The target was a putative bacterial 5'(3')-deoxyribonucleotidase.

Target sequence: MNNLEKKIVYVDMDFTLCDFGASYLQYKQLHPEEAFPHSVPGFFIGLAPTLGAIETFQWLNEKQDIDLYILTAPSIRNPHSYTEKRLWVEKHLGLEAAYKLIISPNKGLNKGHYLIDDYTEGKGQENFEGKILQFGSKEFPDWKSVQSFFERGY

Starting minibinder sequence: MKELLKELKKKNLKEAKYAKREIFRKFFRLVEQNQSEKAVLKIQTKYLKFFKKISKLIKEKKKKEQ

Folding the sequences together gives this model.
């Protein structure tokens, strides 16, 4: 009976849980000759969490009526991205969170109620049937704003 | 780019951070659309100089709001 009332919530990694932009720019400053920082081994495992990401993820995961997953697209041109994203999740969120990791090139194949993602299209998000909370938008500029949304009722 | 910096100077801290994020998204899409290393490096050279200026501007705005 308990599973029939759960809301399925997906959380993106790049630009959402992970500070991709800052690391990308930093790498380019140190290595201006490297055109593809995100294809370099170690890039994804080395990403810092965005401010408040870990705390808000854990807060959501504690809710008895939320079934929380991570839904991220792979970097197809970087075979290391699959392993490093799996390692990142374990490093920052623990092994139990790794059981909830979905690496998919098409996010629209996943049924669910909410998707927290910095893009609303391009990796299948345009076909997601639930509500997208666009991370980094005016409505959802930070993790505090995402938490406020869920506090008001879902 | 010069026009964008003028617009960013007028914005408060919150609006400037949002604008920086939107500009980075557009930049990264251009990078992803290009297969040529040479073309990607040209795009990066142009935008990295711009992002350095934006970052300094945002830092200045943080000091004013504190």
């Amino acid at each position: 009976m308990n599973n029939l009332e759960k809301k399925i919530v997906y959380v993106d990694m790049d630009f959402t849980l992970c500070d991709f932009g800052a690391s990308y720019l930093q790498y380019k400053q140190l290595h201006p000759e490297e055109a593809f920082p995100h294809s370099v081994p170690g890039f994804f495992i080395g990403l810092a969490p965005t401010l408040g990401a870990i705390e808000t993820f854990q807060w959501l995961n504690e809710k008895q009526d939320i079934d929380l997953y991570i839904l991220t697209a792979p970097s197809i041109r970087n075979p290391h991205s699959y392993t490093e994203k799996r390692l990142w999740v374990e490093k920052h969120l623990g092994l139990e969170a790794a059981y909830k990791l979905i690496i998919s090139p098409n996010k629209g194949l996943n049924k669910g109620h909410y998707l927290i993602d910095d893009y609303t299209e391009g990796k299948g998000q345009e076909n997601f049937e639930g509500k997208i909370l666009q991370f980094g938008s005016k409505e959802f500029p930070d993790w505090k704003s995402v938490q406020s949304f869920f506090e008001r009722g879902y | 780019m010069k026009e964008l910096l003028k617009e960013l100077k007028k914005k408060n801290l919150k609006e400037a951070k949002y604008a920086k994020r939107e500009i980075f998204r557009k930049f990264f899409r251009l990078v992803e659309q290009n297969q040529s290393e040479k073309a990607v490096l040209k795009i990066q050279t142009k935008y990295l100089k711009f992002f350095k200026k934006i970052s300094k501007l945002i830092k200045e705005k943080k000091k004013k709001e504190q």

All structures and changes in binding described here were predicted by computation, and none was measured.

## Trial 1

The starting design, as the first template, received Arg25Ala/Phe27Leu/Glu37Leu. Binder Arg25 had rested on target Tyr119 and hydrogen-bonded to the target's Phe135 backbone, while binder Phe27 and Glu37 had touched target Tyr24 and Ala35, respectively. Predicted affinity fell sharply. The variant could not be placed reliably on the target, so lost packing from the smaller side chains was only a possible cause.

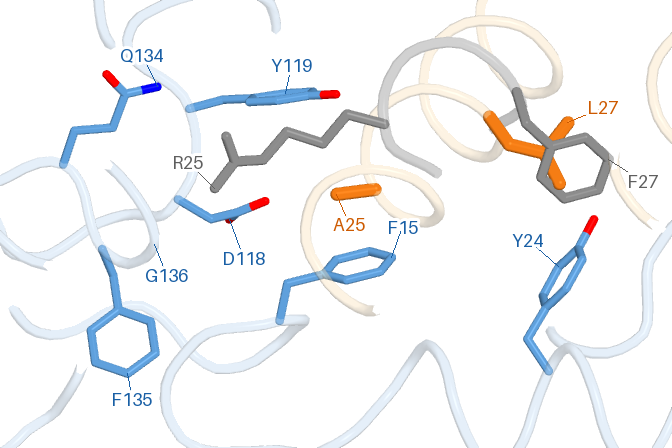
Arg25Ala/Phe27Leu, with old side chains in gray, new ones in orange and target residues, including Tyr24, Tyr119 and Phe135, in blue. Each close-up shows one of several predicted models, with close polar atoms joined by dashes; the text goes by what most predictions agree on, which may be fewer bonds.

## Trial 2

The edits were Phe24Tyr/Phe28His/Gln44Trp. The two binder phenylalanines had covered a largely nonpolar patch including target Phe15, Phe20, Tyr24 and Leu25, and binder Gln44 had hydrogen-bonded to target Tyr24, Lys28 and the Ala35 backbone. The combination was predicted to be highly damaging. No dependable complex emerged. Polar groups may have suited the patch poorly, and tryptophan probably could not reproduce glutamine's bonds.

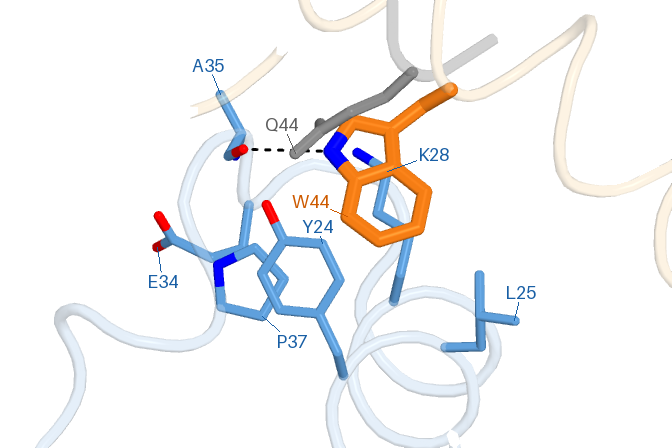
Gln44Trp beside target Tyr24, Lys28 and Ala35.

## Trial 3

Phe28Tyr/Gln44Leu/Lys52Glu altered the binder's ring against target Phe15 and Phe20, its amide bonded to target Tyr24 and Lys28, and a lysine grazing target Gln29. The variant ranked far lower. Its binding geometry was uncertain, but leucine's inability to form side-chain hydrogen bonds and the cost of burying a hydroxyl were plausible reasons.

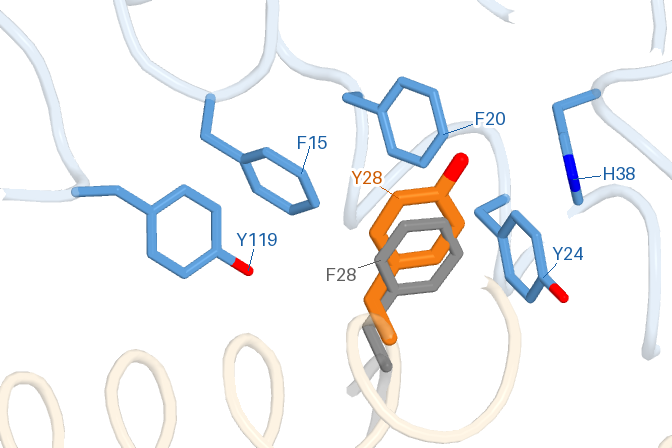
Phe28Tyr among target Phe15, Phe20, Tyr24 and His38.

## Trial 4

Next came Tyr18Phe/Arg21Leu/Lys52Ile. Binder Tyr18 had lain against target Ser137 and Lys138, Arg21 had hydrogen-bonded to the backbone of target Gly136 and Pro141, and Lys52 had brushed target Gln29. Predicted affinity decreased. Binder Phe18 met target Lys138 and Pro141, and Ile52 remained peripheral, but Leu21 scarcely reached target Gly136. Losing the arginine's hydrogen bonds may have contributed.

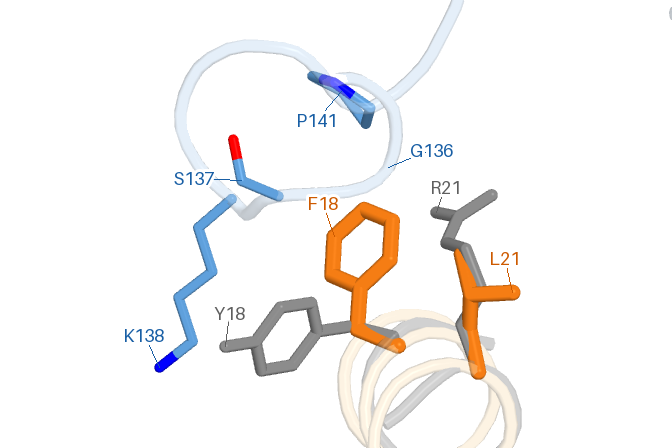
Tyr18Phe/Arg21Leu near target Gly136, Ser137, Lys138 and Pro141.

## Trial 5

Phe24Tyr/Phe28Met/Phe51Ile changed both binder rings on the nonpolar patch and another that had touched target Leu25. The variant was expected to be a weaker binder. Binder Tyr24 hydrogen-bonded to the target's Gly21 backbone but left target Tyr24 and Leu25, Met28 missed target His38, and Ile51 made no lasting contact. The thinner packing apparently outweighed gains that included a salt bridge from binder Arg21 to target Asp118.

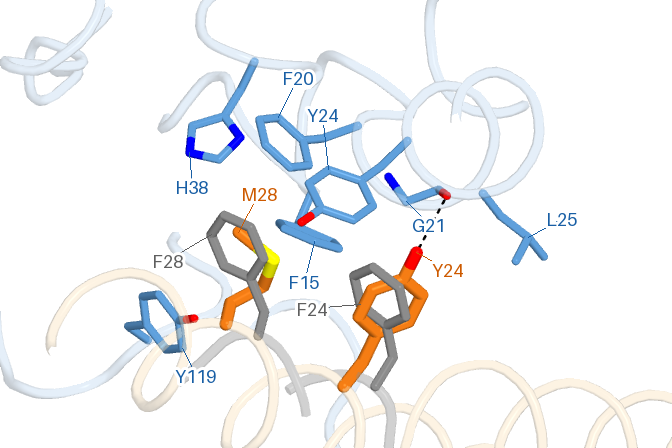
Phe24Tyr/Phe28Met with target Phe15, Phe20, Gly21 and Tyr24.

## Trial 6

In Arg21His/Phe24Met/Leu41Phe, the outgoing residues had contacted, in order, the target's Gly136 and Pro141 backbone, its nonpolar patch and its Ala35. The edits were predicted to be tolerated, with no clear gain, and were not kept. Binder His21 and Met24 made reduced contact, whereas Phe41 spread across target Glu33, Glu34 and Ala35, and binder Glu32 paired with target Lys123. Gains and losses may have cancelled.

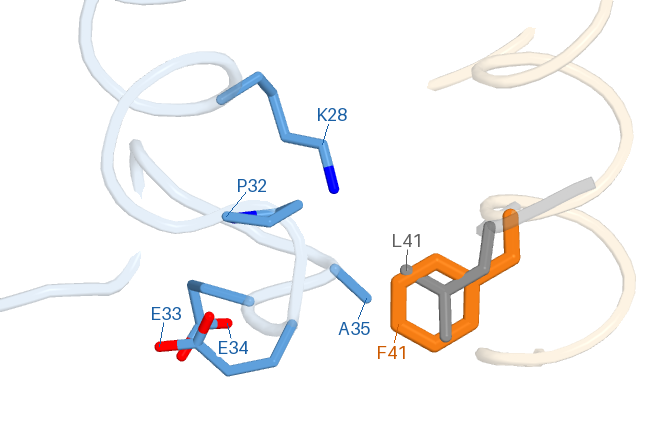
Leu41Phe alongside target Glu33, Glu34 and Ala35.

## Trial 7

Arg29Leu/Glu32Trp/Leu41Trp followed. Binder Arg29 had skimmed target Tyr119 and Glu121, Glu32 had lacked a steady partner, and Leu41 had touched target Ala35. Predicted affinity fell steeply. Yet binder Leu29 packed against target Tyr119, Trp32 against target Ser75 and Lys123, and Trp41 against target Pro32, Glu33 and Ala35. These added contacts did not explain the result.

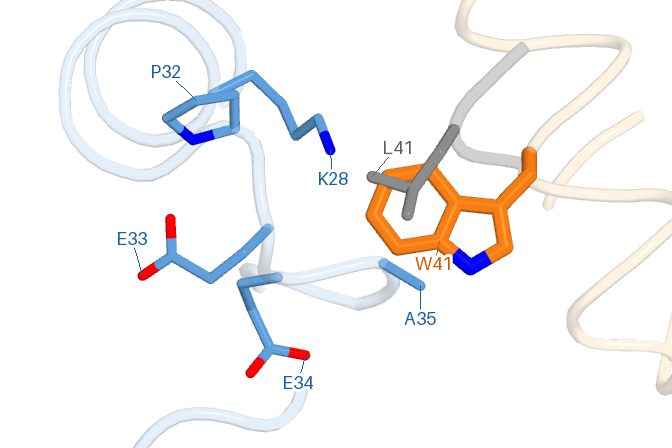
Leu41Trp next to target Pro32, Glu33 and Ala35.

## Trial 8

The edits were Gln44Glu/Ile54Leu. Binder Gln44 had hydrogen-bonded to target Tyr24, Lys28 and the Ala35 backbone, whereas Ile54 had made no stable target contact. The pair was predicted to be advantageous, and the variant became the template. Binder Glu44 gave up the backbone bond but kept the bond to target Tyr24 and formed a salt bridge with target Lys28. Adding a complementary charge without changing shape was the likeliest reason, although an indirect effect of binder Leu54, still off the interface, could not be excluded.

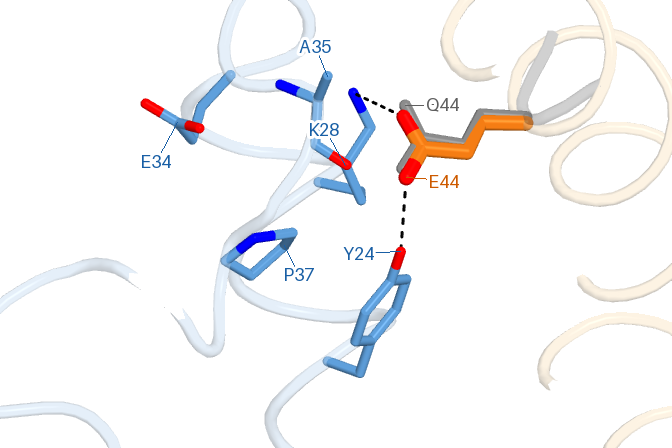
Gln44Glu with target Tyr24, Lys28 and Ala35.

## Trial 9

The new template received Arg21Lys/Phe28Leu/Val31Thr. Binder Arg21 had bonded to the target's Gly136 backbone, Phe28 had sat among target Phe15, Phe20, Tyr24 and His38, and Val31 had touched target Phe36. The variant ranked much lower. It had no trustworthy placement, though removing a ring and adding a hydroxyl could both have impaired packing against the target's aromatic residues.

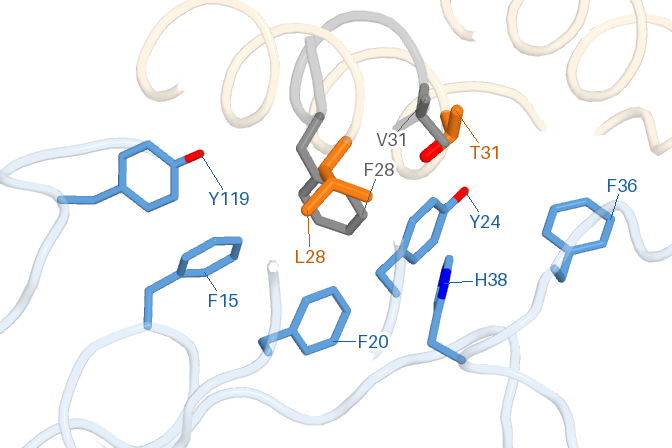
Phe28Leu/Val31Thr near target Phe15, Phe20, Tyr24 and Phe36.

## Trial 10

Arg21Leu/Asn34Tyr/Glu37Arg replaced binder residues that had, respectively, bonded to the target's Gly136 backbone, made a backbone hydrogen bond to target Arg77 and rested on target Ala35. Predicted affinity fell. Binder Arg37 found the backbone of target Glu33, but Leu21 and Tyr34 only brushed the former partners, and binder Gln35 also lost its bond to target Arg77. The net loss of hydrogen bonding was a likely cause.

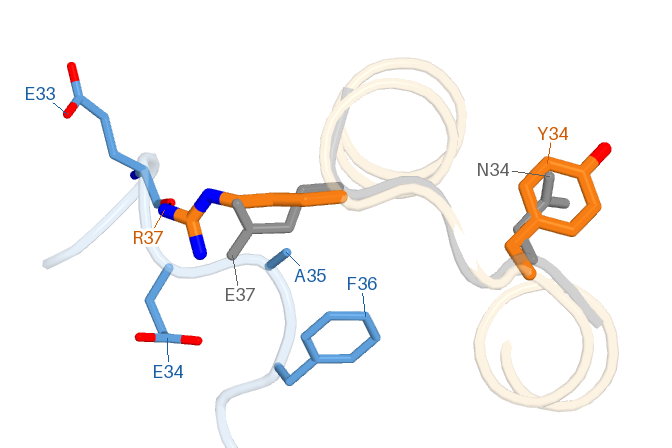
Asn34Tyr/Glu37Arg with target Glu33, Glu34, Ala35 and Phe36.

## Trial 11

Phe28His/Phe51Asn exchanged the binder rings that had met the target's aromatic cluster (Phe15, Phe20, Tyr24 and His38) and its Leu25. The variant was expected to be a far weaker binder. Binder His28 retained the same neighbors, while Asn51 hardly reached target Leu25. Polar side chains shed water at a cost, which these largely nonpolar surroundings probably did not repay.

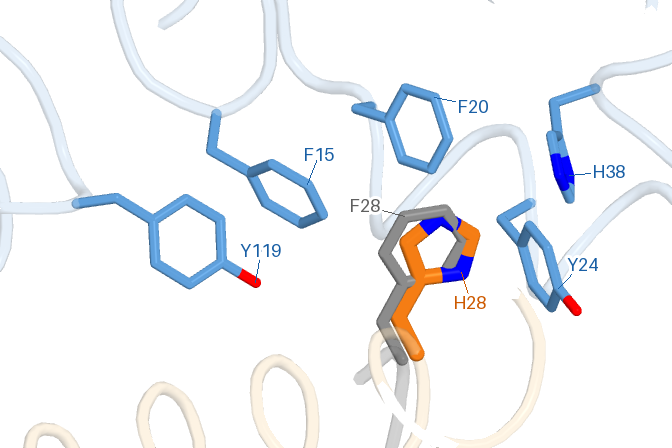
Phe28His among target Phe15, Phe20, Tyr24 and His38.

## Trial 12

Before Arg21Asn/Phe27Val, binder Arg21 had bonded to the target's Gly136 backbone and Phe27 had leaned on target Tyr24. The edits were predicted to be severely damaging. Neither new residue kept a steady contact, and binder Arg25 lost its bond to the target's Phe135 backbone. Both replacements seemed too short to span the gap.

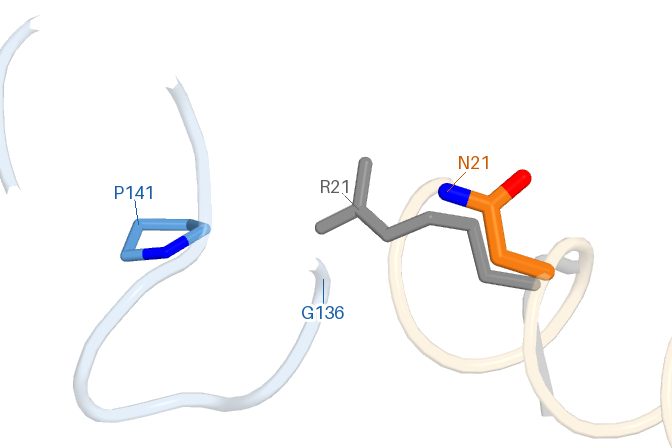
Arg21Asn opposite target Gly136 and Pro141.

## Trial 13

Lys20Tyr/Leu48Val/Ser55Leu came next. Binder Lys20 and Ser55 had lacked stable target contacts, and Leu48 had touched target Lys28. Predicted affinity rose, and all three edits entered the template. Binder Tyr20 now packed against target Leu25, which Leu55 also grazed, while Val48 stayed on target Lys28. Fuller burial of the target's leucine plausibly helped, although no single edit could be credited.

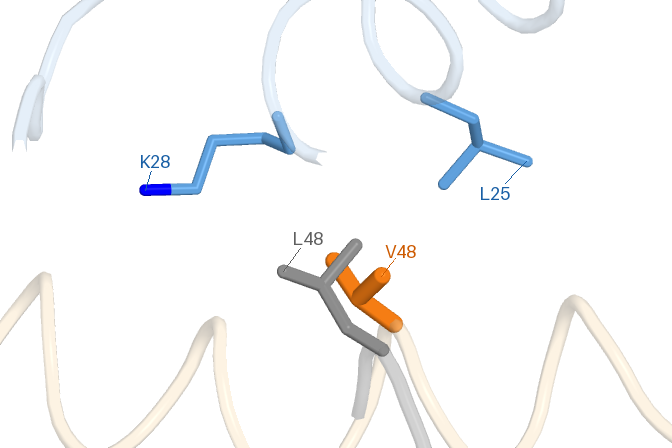
Leu48Val beside target Leu25 and Lys28.

## Trial 14

The edits were Arg21Thr/Phe28Tyr/Leu55Trp. Binder Arg21 had contacted target Gly136 and the Pro141 backbone, Phe28 had occupied the aromatic cluster, and Leu55 had lightly touched target Leu25. The variant ranked far lower, and no reliable binding arrangement was found. As in trial 3, a hydroxyl in the cluster was suspect, but so were the short threonine and bulky tryptophan.

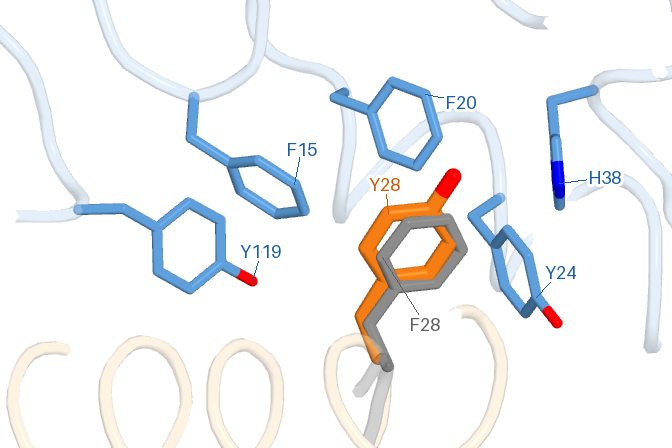
Phe28Tyr with target Phe15, Phe20, Tyr24 and His38.

## Trial 15

Arg25Lys/Glu32Lys altered two charged binder residues. Arg25 had held target Tyr119 through packing and a backbone hydrogen bond, and Glu32 had formed a salt bridge with target Lys123 in this template. Predicted affinity decreased greatly. The modelled complex was too uncertain to read, but the reversed charge may have repelled target Lys123, and lysine lacked arginine's flat group for packing on a ring.

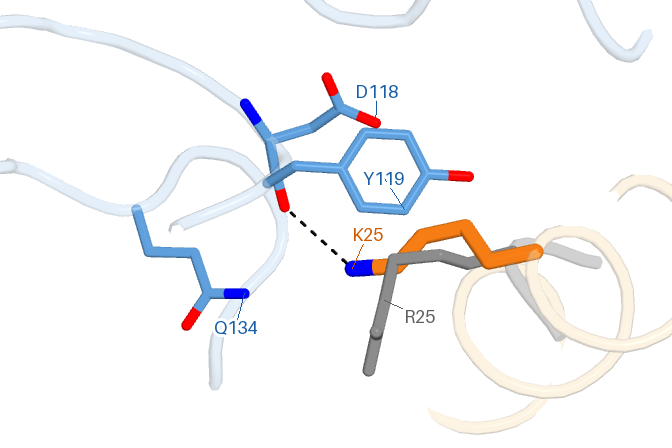
Arg25Lys near target Asp118, Tyr119 and Gln134.

## Trial 16

The template received Phe24Met/Phe51Leu/Lys52Val. Binder Phe24 had covered target Phe15, Gly21, Tyr24 and Leu25, Phe51 had touched target Leu25, and Lys52 had grazed target Gln29. Predicted affinity increased, and this variant became the template. Binder Met24 kept those partners except target Tyr24, Leu51 and the unedited Leu55 packed against target Leu25, and Val52 settled on target Gln29. Together, the aliphatic side chains may have fitted this target helix more closely.

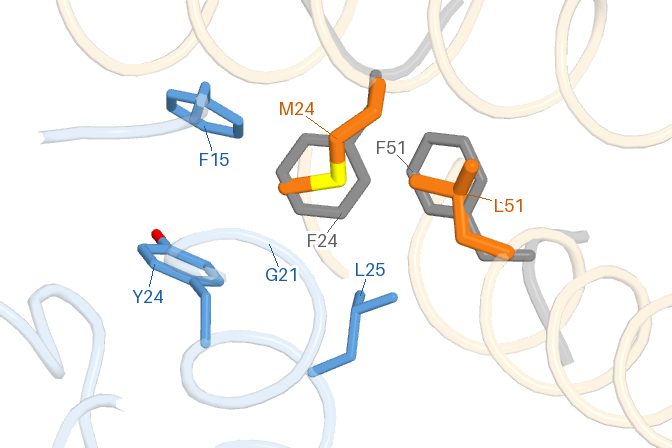
Phe24Met/Phe51Leu with target Phe15, Gly21, Tyr24 and Leu25.

## Trial 17

Lys10Gly/Lys59Arg changed two binder lysines without stable target contacts. Predicted affinity was essentially unchanged, and the template was retained. Neither replacement engaged the target, which probably accounted for the tolerance.

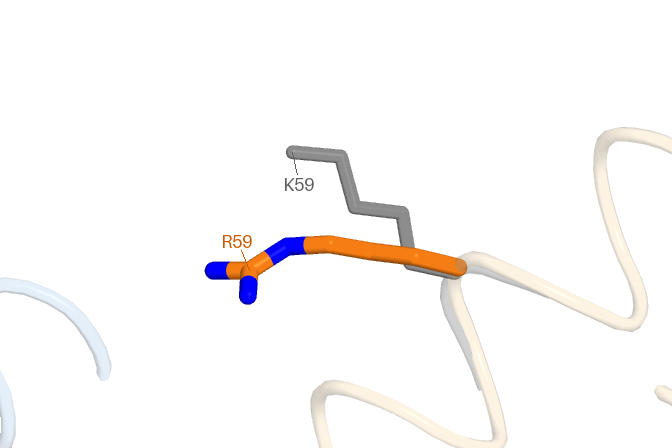
Lys59Arg, with no target residue near enough to be drawn.

## Trial 18

Before Phe27Leu/Gln35Glu, binder Phe27 had rested on target Tyr24 and Gln35 had hydrogen-bonded to target Arg77. The variant was expected to be a weaker binder. Both new residues made only glancing contact with those partners. Unlike the glutamate in trial 8, binder Glu35 formed no salt bridge, perhaps because its loop did not hold it in position, and the lost packing and bond probably went uncompensated.

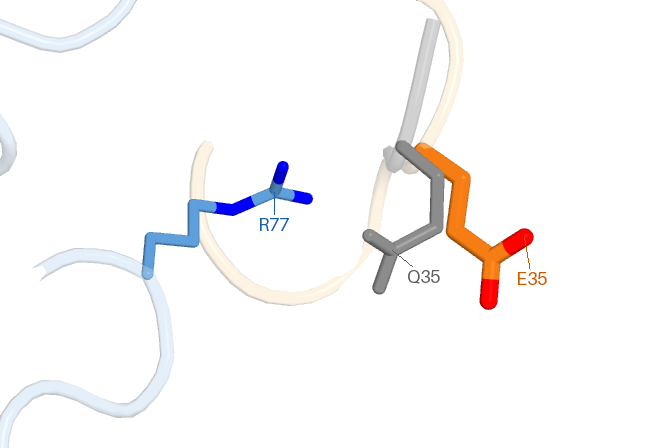
Gln35Glu beside target Arg77.

## Trial 19

Tyr20Phe/Arg25Leu/Phe27Tyr replaced binder residues lying against target Leu25, Tyr119 and Tyr24, respectively. Predicted affinity fell markedly. Each replacement kept its partner, and binder Leu25 also reached target Phe15 and Asp118. However, binder Glu44 lost its hydrogen bond to target Tyr24, as did Arg21 to the target's Pro141 backbone. These losses, or removal of a positive charge near target Asp118, may have been responsible.

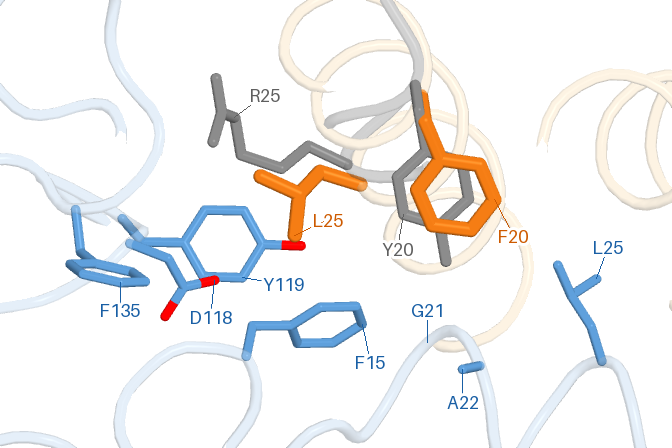
Tyr20Phe/Arg25Leu with target Phe15, Leu25, Asp118 and Tyr119.

## The resulting design

The best design was the template from trial 16, which carried Lys20Tyr/Phe24Met/Gln44Glu/Leu48Val/Phe51Leu/Lys52Val/Ile54Leu/Ser55Leu. It ranked far higher than the starting design, and its interface was predicted with confidence.

Final sequence: MKELLKELKKKNLKEAKYAYREIMRKFFRLVEQNQSEKAVLKIETKYVKFLVKLLKLIKEKKKKEQ

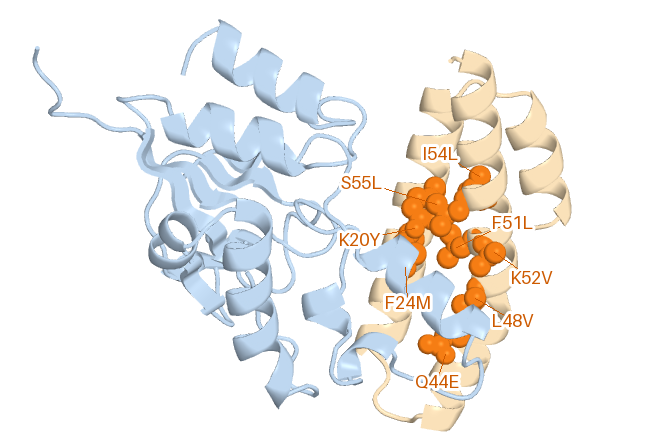
The final complex, with the target in pale blue, the binder in pale orange and side chains that differ from the start as orange spheres.

The predictions favored a hydrophobic center built from the binder's second and third helices. It had phenylalanine at binder position 28, against target Phe15, Phe20, Tyr24 and His38, and at position 27, against target Tyr24. Every variant that replaced either ranked lower, although always with other edits present. Binder position 24 accepted methionine or phenylalanine, and Tyr20, Val48, Leu51 and Leu55 completed a nonpolar cover over target Leu25.

Around this center, the predictions favored well-placed polar groups on the binder: Glu44 pairing with target Lys28 and Tyr24, Glu32 with target Lys123, and Gln35 with target Arg77. Arginine was preferred at binder position 25, against target Tyr119, and suited position 21, near target Gly136 and Pro141, where histidine was also tolerated in one combination. They disfavored combinations that put polar groups into the aromatic cluster, short side chains at binder positions 21 or 27, a hydrophobic residue at 44, a positive charge at 32 or tryptophans around the rim.